The target is a Pseudomonas protein of the peptidase inhibitor I78 family, possibly a single domain of it, and the binder is a three-helix miniprotein of 77 residues.

Target sequence: MNNEQVTHQVRHMIGSRYVASVKAYLAELTGRDVRGGTGYLTADLSPGRLTIHLDAQGNIEAIEIDRSNEQKA

Starting binder sequence: MSTTIIEIVISLFEIFDDIVKKIFKTMGMDGVSGDEIIFAVFDDDDDDDGTKGVKRIIKYLFRQLVKFARKLLRQLS

Computed backbone of the complex, before any changes:
Amino acid sequence: MNNEQVTHQVRHMIGSRYVASVKAYLAELTGRDVRGGTGYLTADLSPGRLTIHLDAQGNIEAIEIDRSNEQKA
Amino acid sequence: MSTTIIEIVISLFEIFDDIVKKIFKTMGMDGVSGDEIIFAVFDDDDDDDGTKGVKRIIKYLFRQLVKFARKLLRQLS
Repeated sequence: MNNEQVTHQVRHMIGSRYVASVKAYLAELTGRDVRGGTGYLTADLSPGRLTIHLDAQGNIEAIEIDRSNEQKA
Repeated sequence: MSTTIIEIVISLFEIFDDIVKKIFKTMGMDGVSGDEIIFAVFDDDDDDDGTKGVKRIIKYLFRQLVKFARKLLRQLS
């Protein structure tokens, strides 16, 4: 599944309330590793992993696809 | 209508999270966050203790929940 397909698969969750099983749900949908939410985050990047970003209300603000740490053009 | 379906899906996942949290509390694992509980359920490195069967059942129920949620969400497209 490419990054555009992943973005389409998870789009319906953006703007929704975050619950912890959403990470497992997104992993089932995409076949990608998923991190974020209210849990512990490391500073490392794993290419192709999804990172869930929450707003101040605990709603899903964005779901990002991690890149390599030297992705620069 | 579409907003209602998404809210139903989120509410089902929230109910699932609450059930799993209660199961973990019964097993003496109180005071952990929801994110930590979900990580523990889907972590494969403690399959030799007494929780392996419970985690397998929880994973199975979760996969049925995901199948149901995907069917509901297909009605949006």

The site spans the target's helical residues H12 and M13, a loop from S16 to V19, a helical stretch from A20 to L29, and a loop around T38. Structures and effects on binding alike are a computer model's assessments, not measurements. Each design is made from, and compared with, the reference, meaning the best design so far. All replacements are in the binder, and target residues are always identified as such.

## Design 1

What happens with I10V in helix 1, G34N in helix 2 and G53R in helix 3?

Prediction: The design is superior to the start by the score and becomes the reference, with all three replacements carried forward. I10 rests against target M13, S16 and R17, whereas the smaller V10 sits against target R17 and V19. Position 34 only grazes target A20 either way, and position 53 has no lasting contact. Valine may fit this loop better, but losing two glycines could also steady the helices.

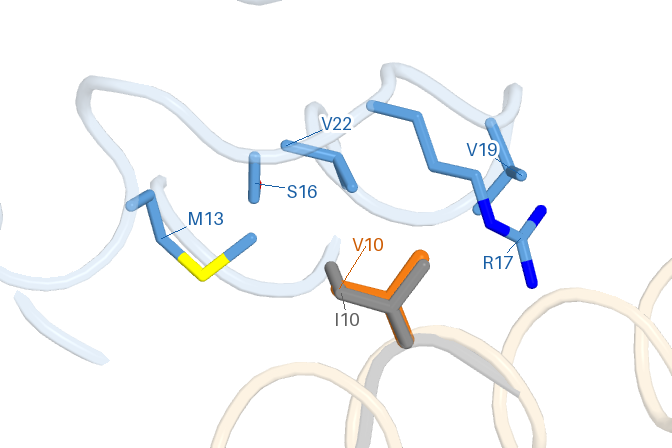
I10V beside target M13, S16, R17 and V19, with the old side chain gray, the new one orange and target residues blue. Each close-up shows one of several predicted models, with close polar atoms joined by dashes; some don't hold up in repeat predictions, and the text doesn't count them.

## Design 2

How do E7R and F13W, both in helix 1, fare?

Prediction: Together they give a poorer predicted binder. Position 7 stays clear of the target. W13 keeps phenylalanine's packing on target Y25 and its backbone hydrogen bond to target S21, but V10 loses its contacts with target R17 and V19, and E14 loses its salt bridge to target R17. The larger ring may push the helix away from that loop.

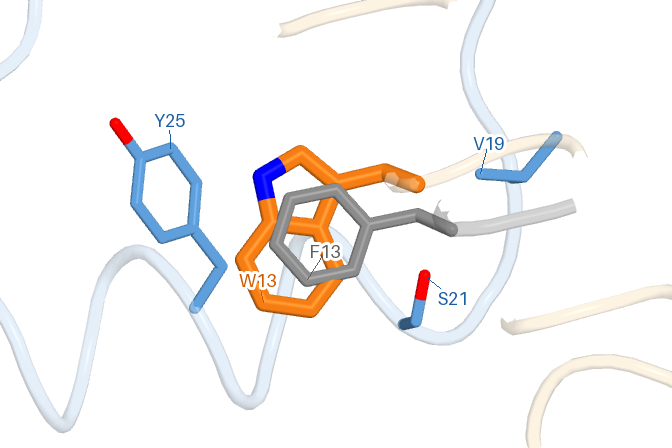
F13W with target V19, S21 and Y25.

## Design 3

What comes of V9I and E14S in helix 1, with I37L in helix 2?

Prediction: The design is level with the reference by the score, and the reference stays. S14 gives up glutamate's salt bridge to target R17 and its packing on target V19. I9 just reaches target Y25, and position 37 remains outside the interface. The salt bridge seems dispensable here, unless the other changes compensate.

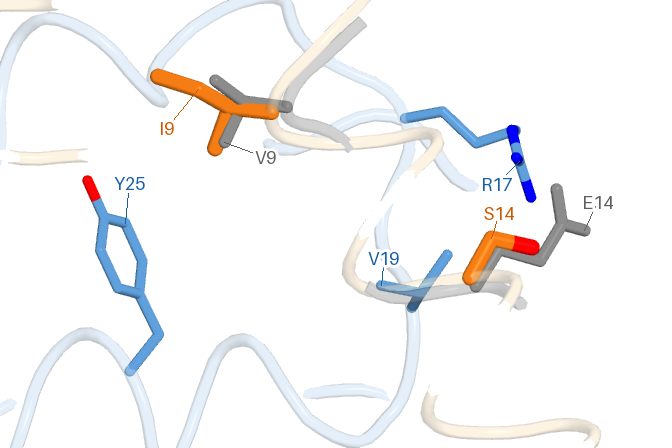
E14S and V9I near target R17, V19 and Y25.

## Design 4

What is the effect of V10Q and D17L in helix 1?

Prediction: By the score, this pair is inferior. Q10 adds a hydrogen bond to the backbone of target R17. D17, however, accepts hydrogen bonds from the backbone of target A20 and S21 and from that serine's side chain, while L17 can only lie against them. Backbone NH groups at the start of a helix welcome a carboxylate, so losing this cap is a plausible cause.

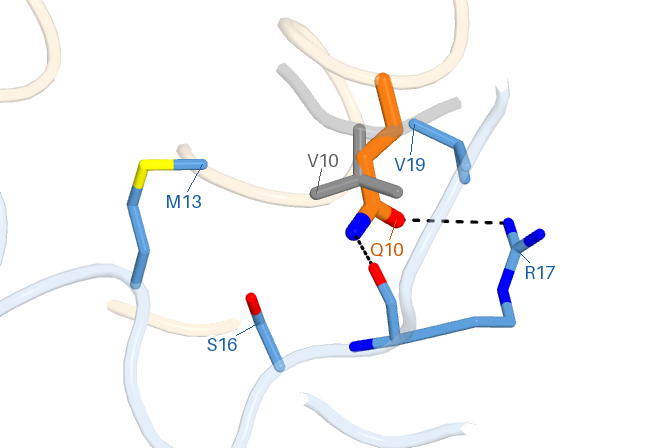
V10Q among target M13, S16, R17 and V19.

## Design 5

How does the binder respond to E14D and D17S in helix 1, plus R70Y in helix 3?

Prediction: It becomes a poorer predicted binder. The shorter D14 loses the salt bridge to target R17, and S17 hardly reaches target S21, leaving the aspartate's hydrogen bonds unmade. Y70 extends arginine's contact with target L29 to target Q9 and H12. That added packing apparently cannot offset the polar losses.

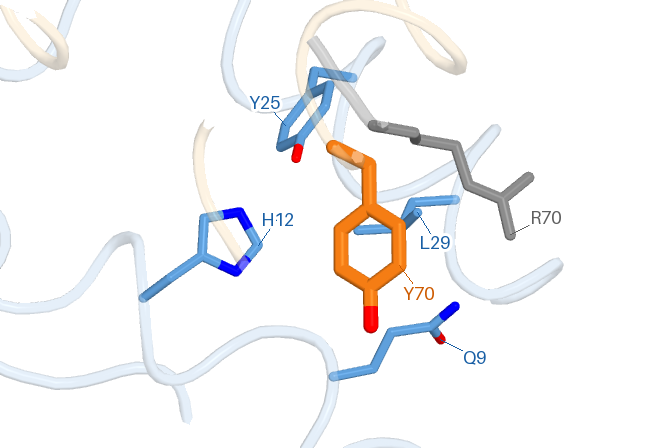
R70Y with target Q9, H12, Y25 and L29.

## Design 6

What follows from D35E in helix 2 and F62H in helix 3?

Prediction: The score finds little difference, so the reference is retained. E35 preserves aspartate's hydrogen bond to target Y18 and salt bridge to target K23, and also bonds to target T38. H62 still meets target A24 but loses phenylalanine's contact with target Y25. Either acid seems workable at position 35, though a gain there could mask a loss at 62.

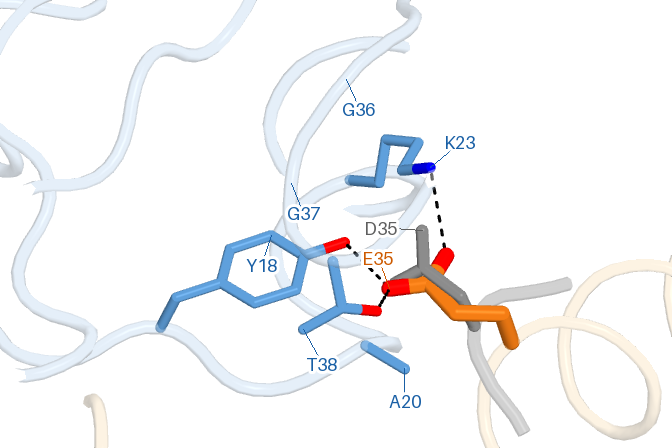
D35E near target Y18, K23 and T38.

## Design 7

What about S11E and D17Y in helix 1, with D35W in helix 2?

Prediction: The result is inferior by the score. The binder also docks differently. E11 lacks serine's hydrogen bond to target R17, Y17 bonds to target Y25 instead of target A20 and S21, and W35 leaves target Y18 and K23 for target H12, M13, S16 and Y25. Swapping both aspartates for large rings probably removes the polar anchors that set the original orientation.

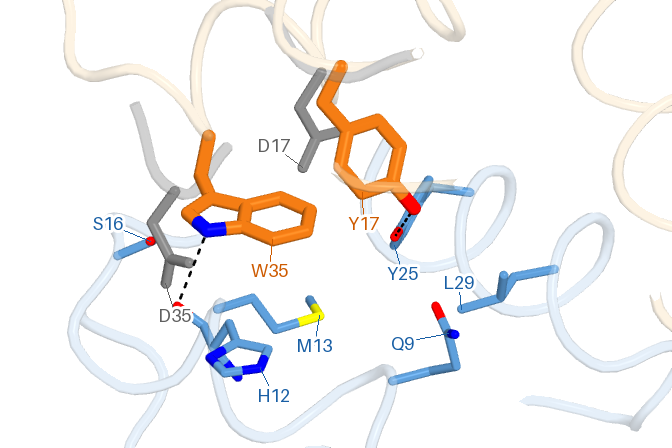
D35W and D17Y near target H12, M13, S16 and Y25, with the old binder laid onto the new pose.

## Design 8

Where do D35L in helix 2 and R63Q and V66I in helix 3 lead?

Prediction: They yield a much poorer predicted binder. No reliable docking emerges, so the new contacts are unknown. Leucine cannot supply D35's polar bonds to target Y18 and K23, and isoleucine adds bulk where V66 meets target Y25 and E28. R63 only brushes target E28 in the reference. The first two replacements are the likelier causes, but neither is isolated.

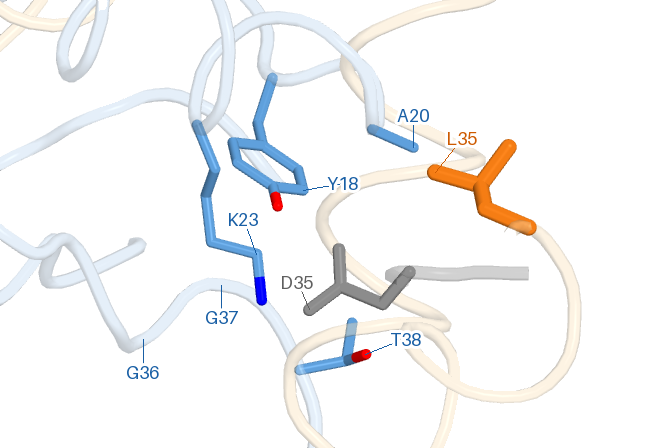
D35L near target Y18, K23 and T38, with the variant laid onto the earlier design's pose.

## Design 9

How do E14D and D17W in helix 1 combine with A69G in helix 3?

Prediction: The combination is far inferior by the score. The model cannot place this binder with confidence. Tryptophan has no carboxylate to cap target A20 and S21, D14 shortens the acid that reaches target R17, and glycine, which tends to loosen helices, removes a methyl group near target Y25. Loss of the cap fits the other results at position 17.

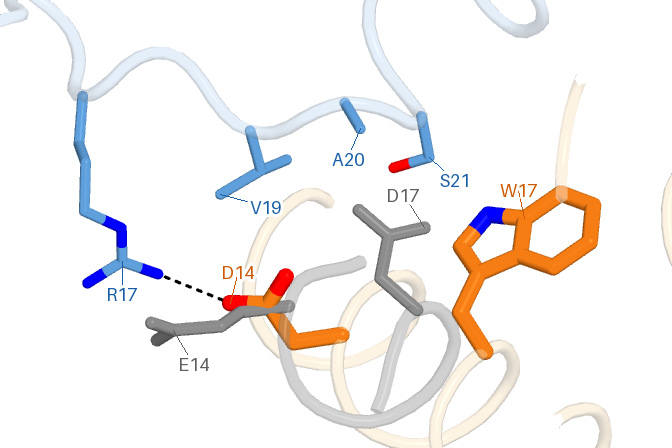
D17W and E14D with target R17, V19, A20 and S21.

## Design 10

What do V10L in helix 1 and N34R and D35E in helix 2 do?

Prediction: They make a poorer predicted binder. L10 leaves target V19 and returns to the starting isoleucine's partners, target M13, S16 and R17, while I6 loses target H12. R34, like asparagine, only skims target A20, and E35 keeps its bonds to target Y18 and K23. Since D35E is tolerated in design 6, suspicion falls on the larger leucine or on arginine's added charge.

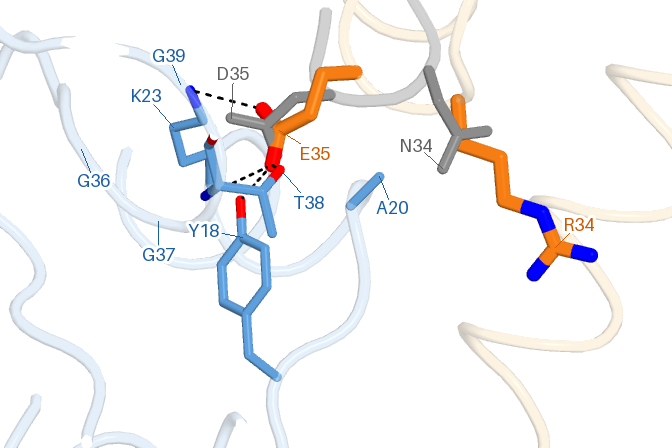
D35E and N34R near target Y18, A20, K23 and T38.

## Design 11

What is the outcome of S11T in helix 1 and V66P in helix 3?

Prediction: The score ranks this design as far inferior. T11 retains the hydrogen bond to target R17, and P66 still lies against target Y25 and E28. Nearby, F62 loses target Y25, while F13 loses its hydrogen bond to target S21 and I38 its contact with that serine. Proline breaks a helix's backbone hydrogen bonding, so a distorted helix 3 is the likely explanation.

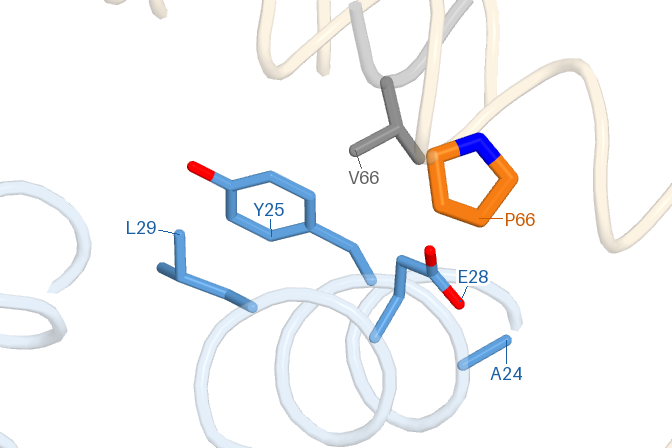
V66P with target A24, Y25, E28 and L29.

## Design 12

How does the design do with V10E in helix 1 and A69L in helix 3?

Prediction: It is a poorer predicted binder than the reference. E10 forms a salt bridge and a backbone hydrogen bond with target R17 but gives up valine's contact with target V19. L69 packs against target Y25, which alanine scarcely reaches, and I6 shifts from target H12 to target S16. Despite the new contacts, either longer side chain may be displacing helix 1.

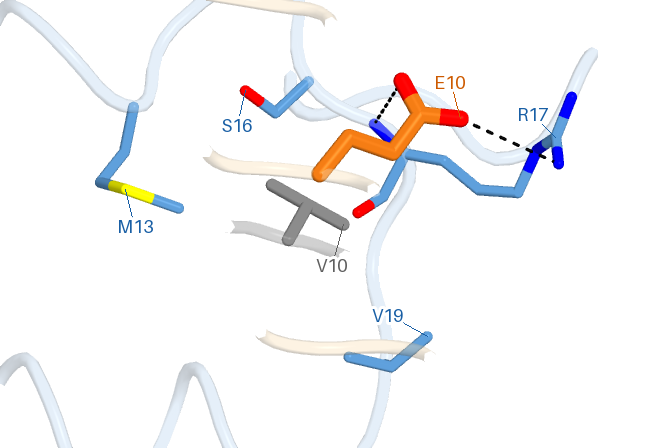
V10E beside target M13, S16, R17 and V19.

## Design 13

What results from F39E in helix 2 and A69V in helix 3?

Prediction: This design is far superior by the score and becomes the reference, carrying both replacements forward. F39 lies against target K23 and A24, whereas E39 forms a salt bridge with that lysine, taking over from D35. V69 packs on target Y25, and M1 now touches target H12. An acid plausibly suits the lysine better than a ring does, and valine may fill the gap by the tyrosine without leucine's bulk. Their separate shares are unknown.

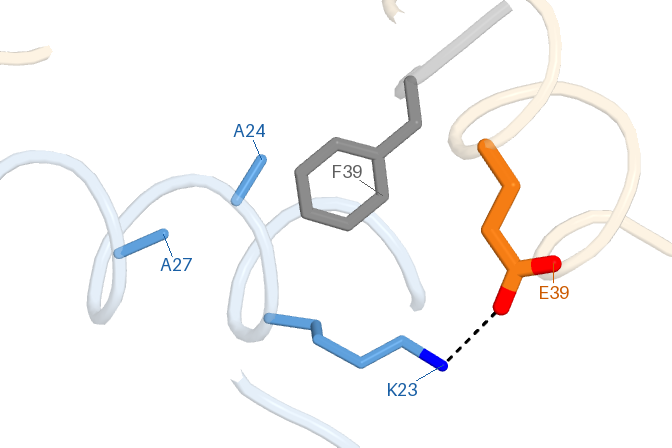
F39E near target K23, A24 and A27.

## Design 14

What happens when helix 1 takes V10E and S11Y?

Prediction: The design is a much poorer predicted binder than the reference. E10 hydrogen-bonds to the backbone of target R17, without a salt bridge this time, and trades target V19 for target S16. Y11 finds no steady partner where serine grazes target R17, and M1 loses target H12. Position 10 again seems to prefer valine, though tyrosine may contribute.

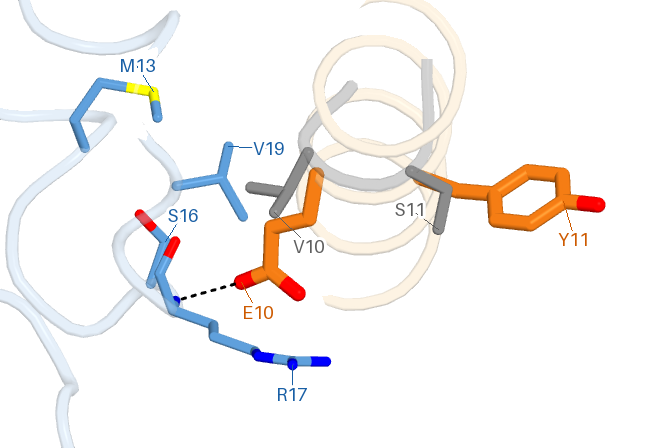
V10E and S11Y with target M13, S16, R17 and V19.

## Design 15

How do I6V and F16L in helix 1 fare alongside L73E in helix 3?

Prediction: By the score, they are far inferior. I6 and L73 both rest on target H12, but V6 moves to target M13 and E73 hardly meets the histidine. L16 also loses most of phenylalanine's contact with target S21. Thinner nonpolar packing at both places could account for the decline.

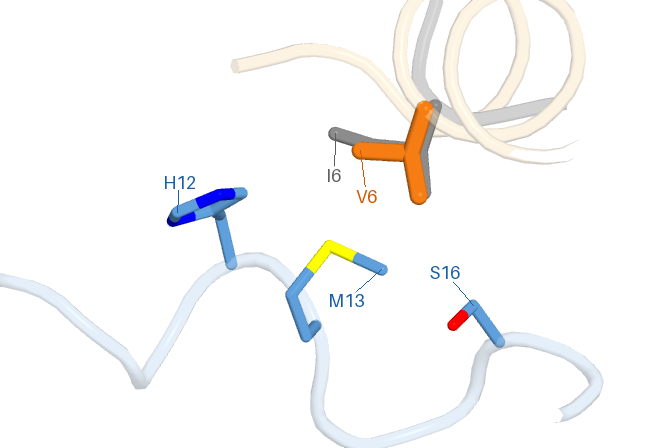
I6V beside target H12, M13 and S16.

## Design 16

What comes of E14Q and F16Y in helix 1, with L73A in helix 3?

Prediction: A much poorer predicted binder results. Q14 turns the salt bridge with target R17 into a hydrogen bond, and Y16 still packs on target S21. A73 no longer reaches target H12, and I6 loses it too. Because design 3 tolerates losing the salt bridge, the uncovered histidine or tyrosine's added hydroxyl seems more likely responsible.

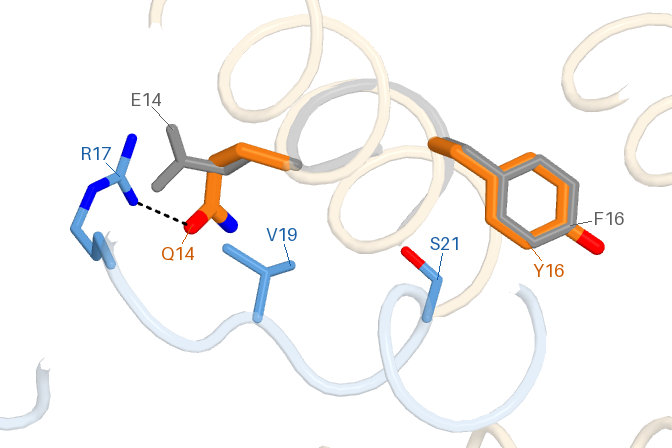
E14Q and F16Y near target R17, V19 and S21.

## Design 17

What is the effect of I6E and F16W in helix 1, with L73V in helix 3?

Prediction: This set is far inferior by the score. E6 and V73 still touch target H12, and W16 still touches target S21, although M1 loses the histidine. Such similar contacts do not explain so large a drop.

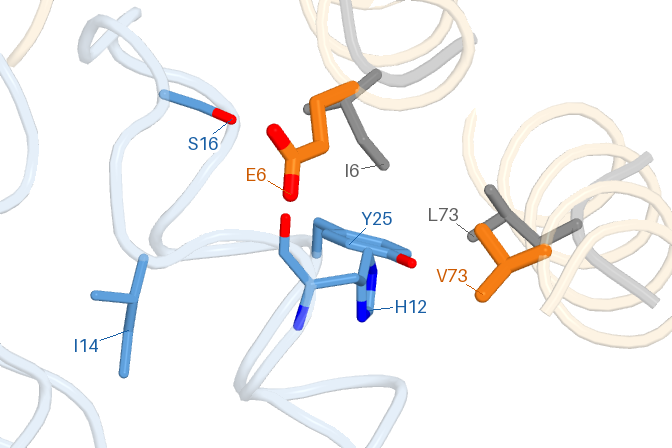
I6E and L73V with target H12, S16 and Y25.

## What the target wants

The best overall is design 13, which carries I10V, G34N, F39E, G53R and A69V. It is a much better predicted binder than the start, with a confidently modelled interface.

Final binder sequence: MSTTIIEIVVSLFEIFDDIVKKIFKTMGMDGVSNDEIIEAVFDDDDDDDGTKRVKRIIKYLFRQLVKFVRKLLRQLS

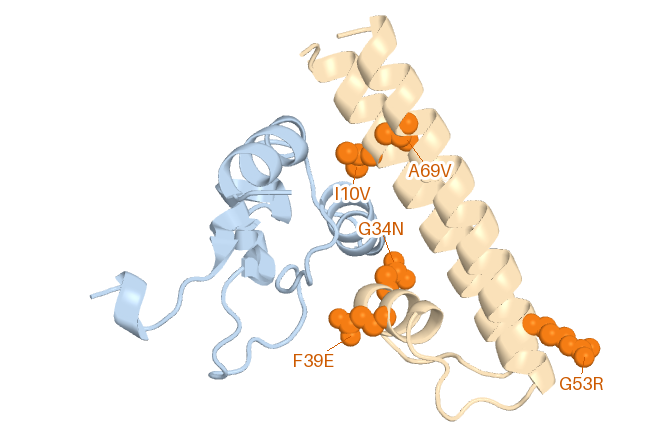
The whole final complex, with the target pale blue, the binder pale orange and side chains that differ from the start as orange spheres.

The predictions favor aspartate at binder position 17 to cap target A20 and S21, an acid at 35 for target Y18 and T38, and glutamate at 39 for target K23. E14's salt bridge to target R17 appears less important.

Around these polar anchors, they favor nonpolar side chains of matched size: V10 against target R17 and V19; F13, F62, V66 and V69 around target Y25; F16, I38 and F42 along target A20, S21 and A24; and I6 and L73 on target H12.

They disfavor replacing D17, removing the acid at 35, putting proline at 66, using longer side chains at 10, and changing F16 and L73 together. Because every design combines replacements, each preference for a single position remains an inference.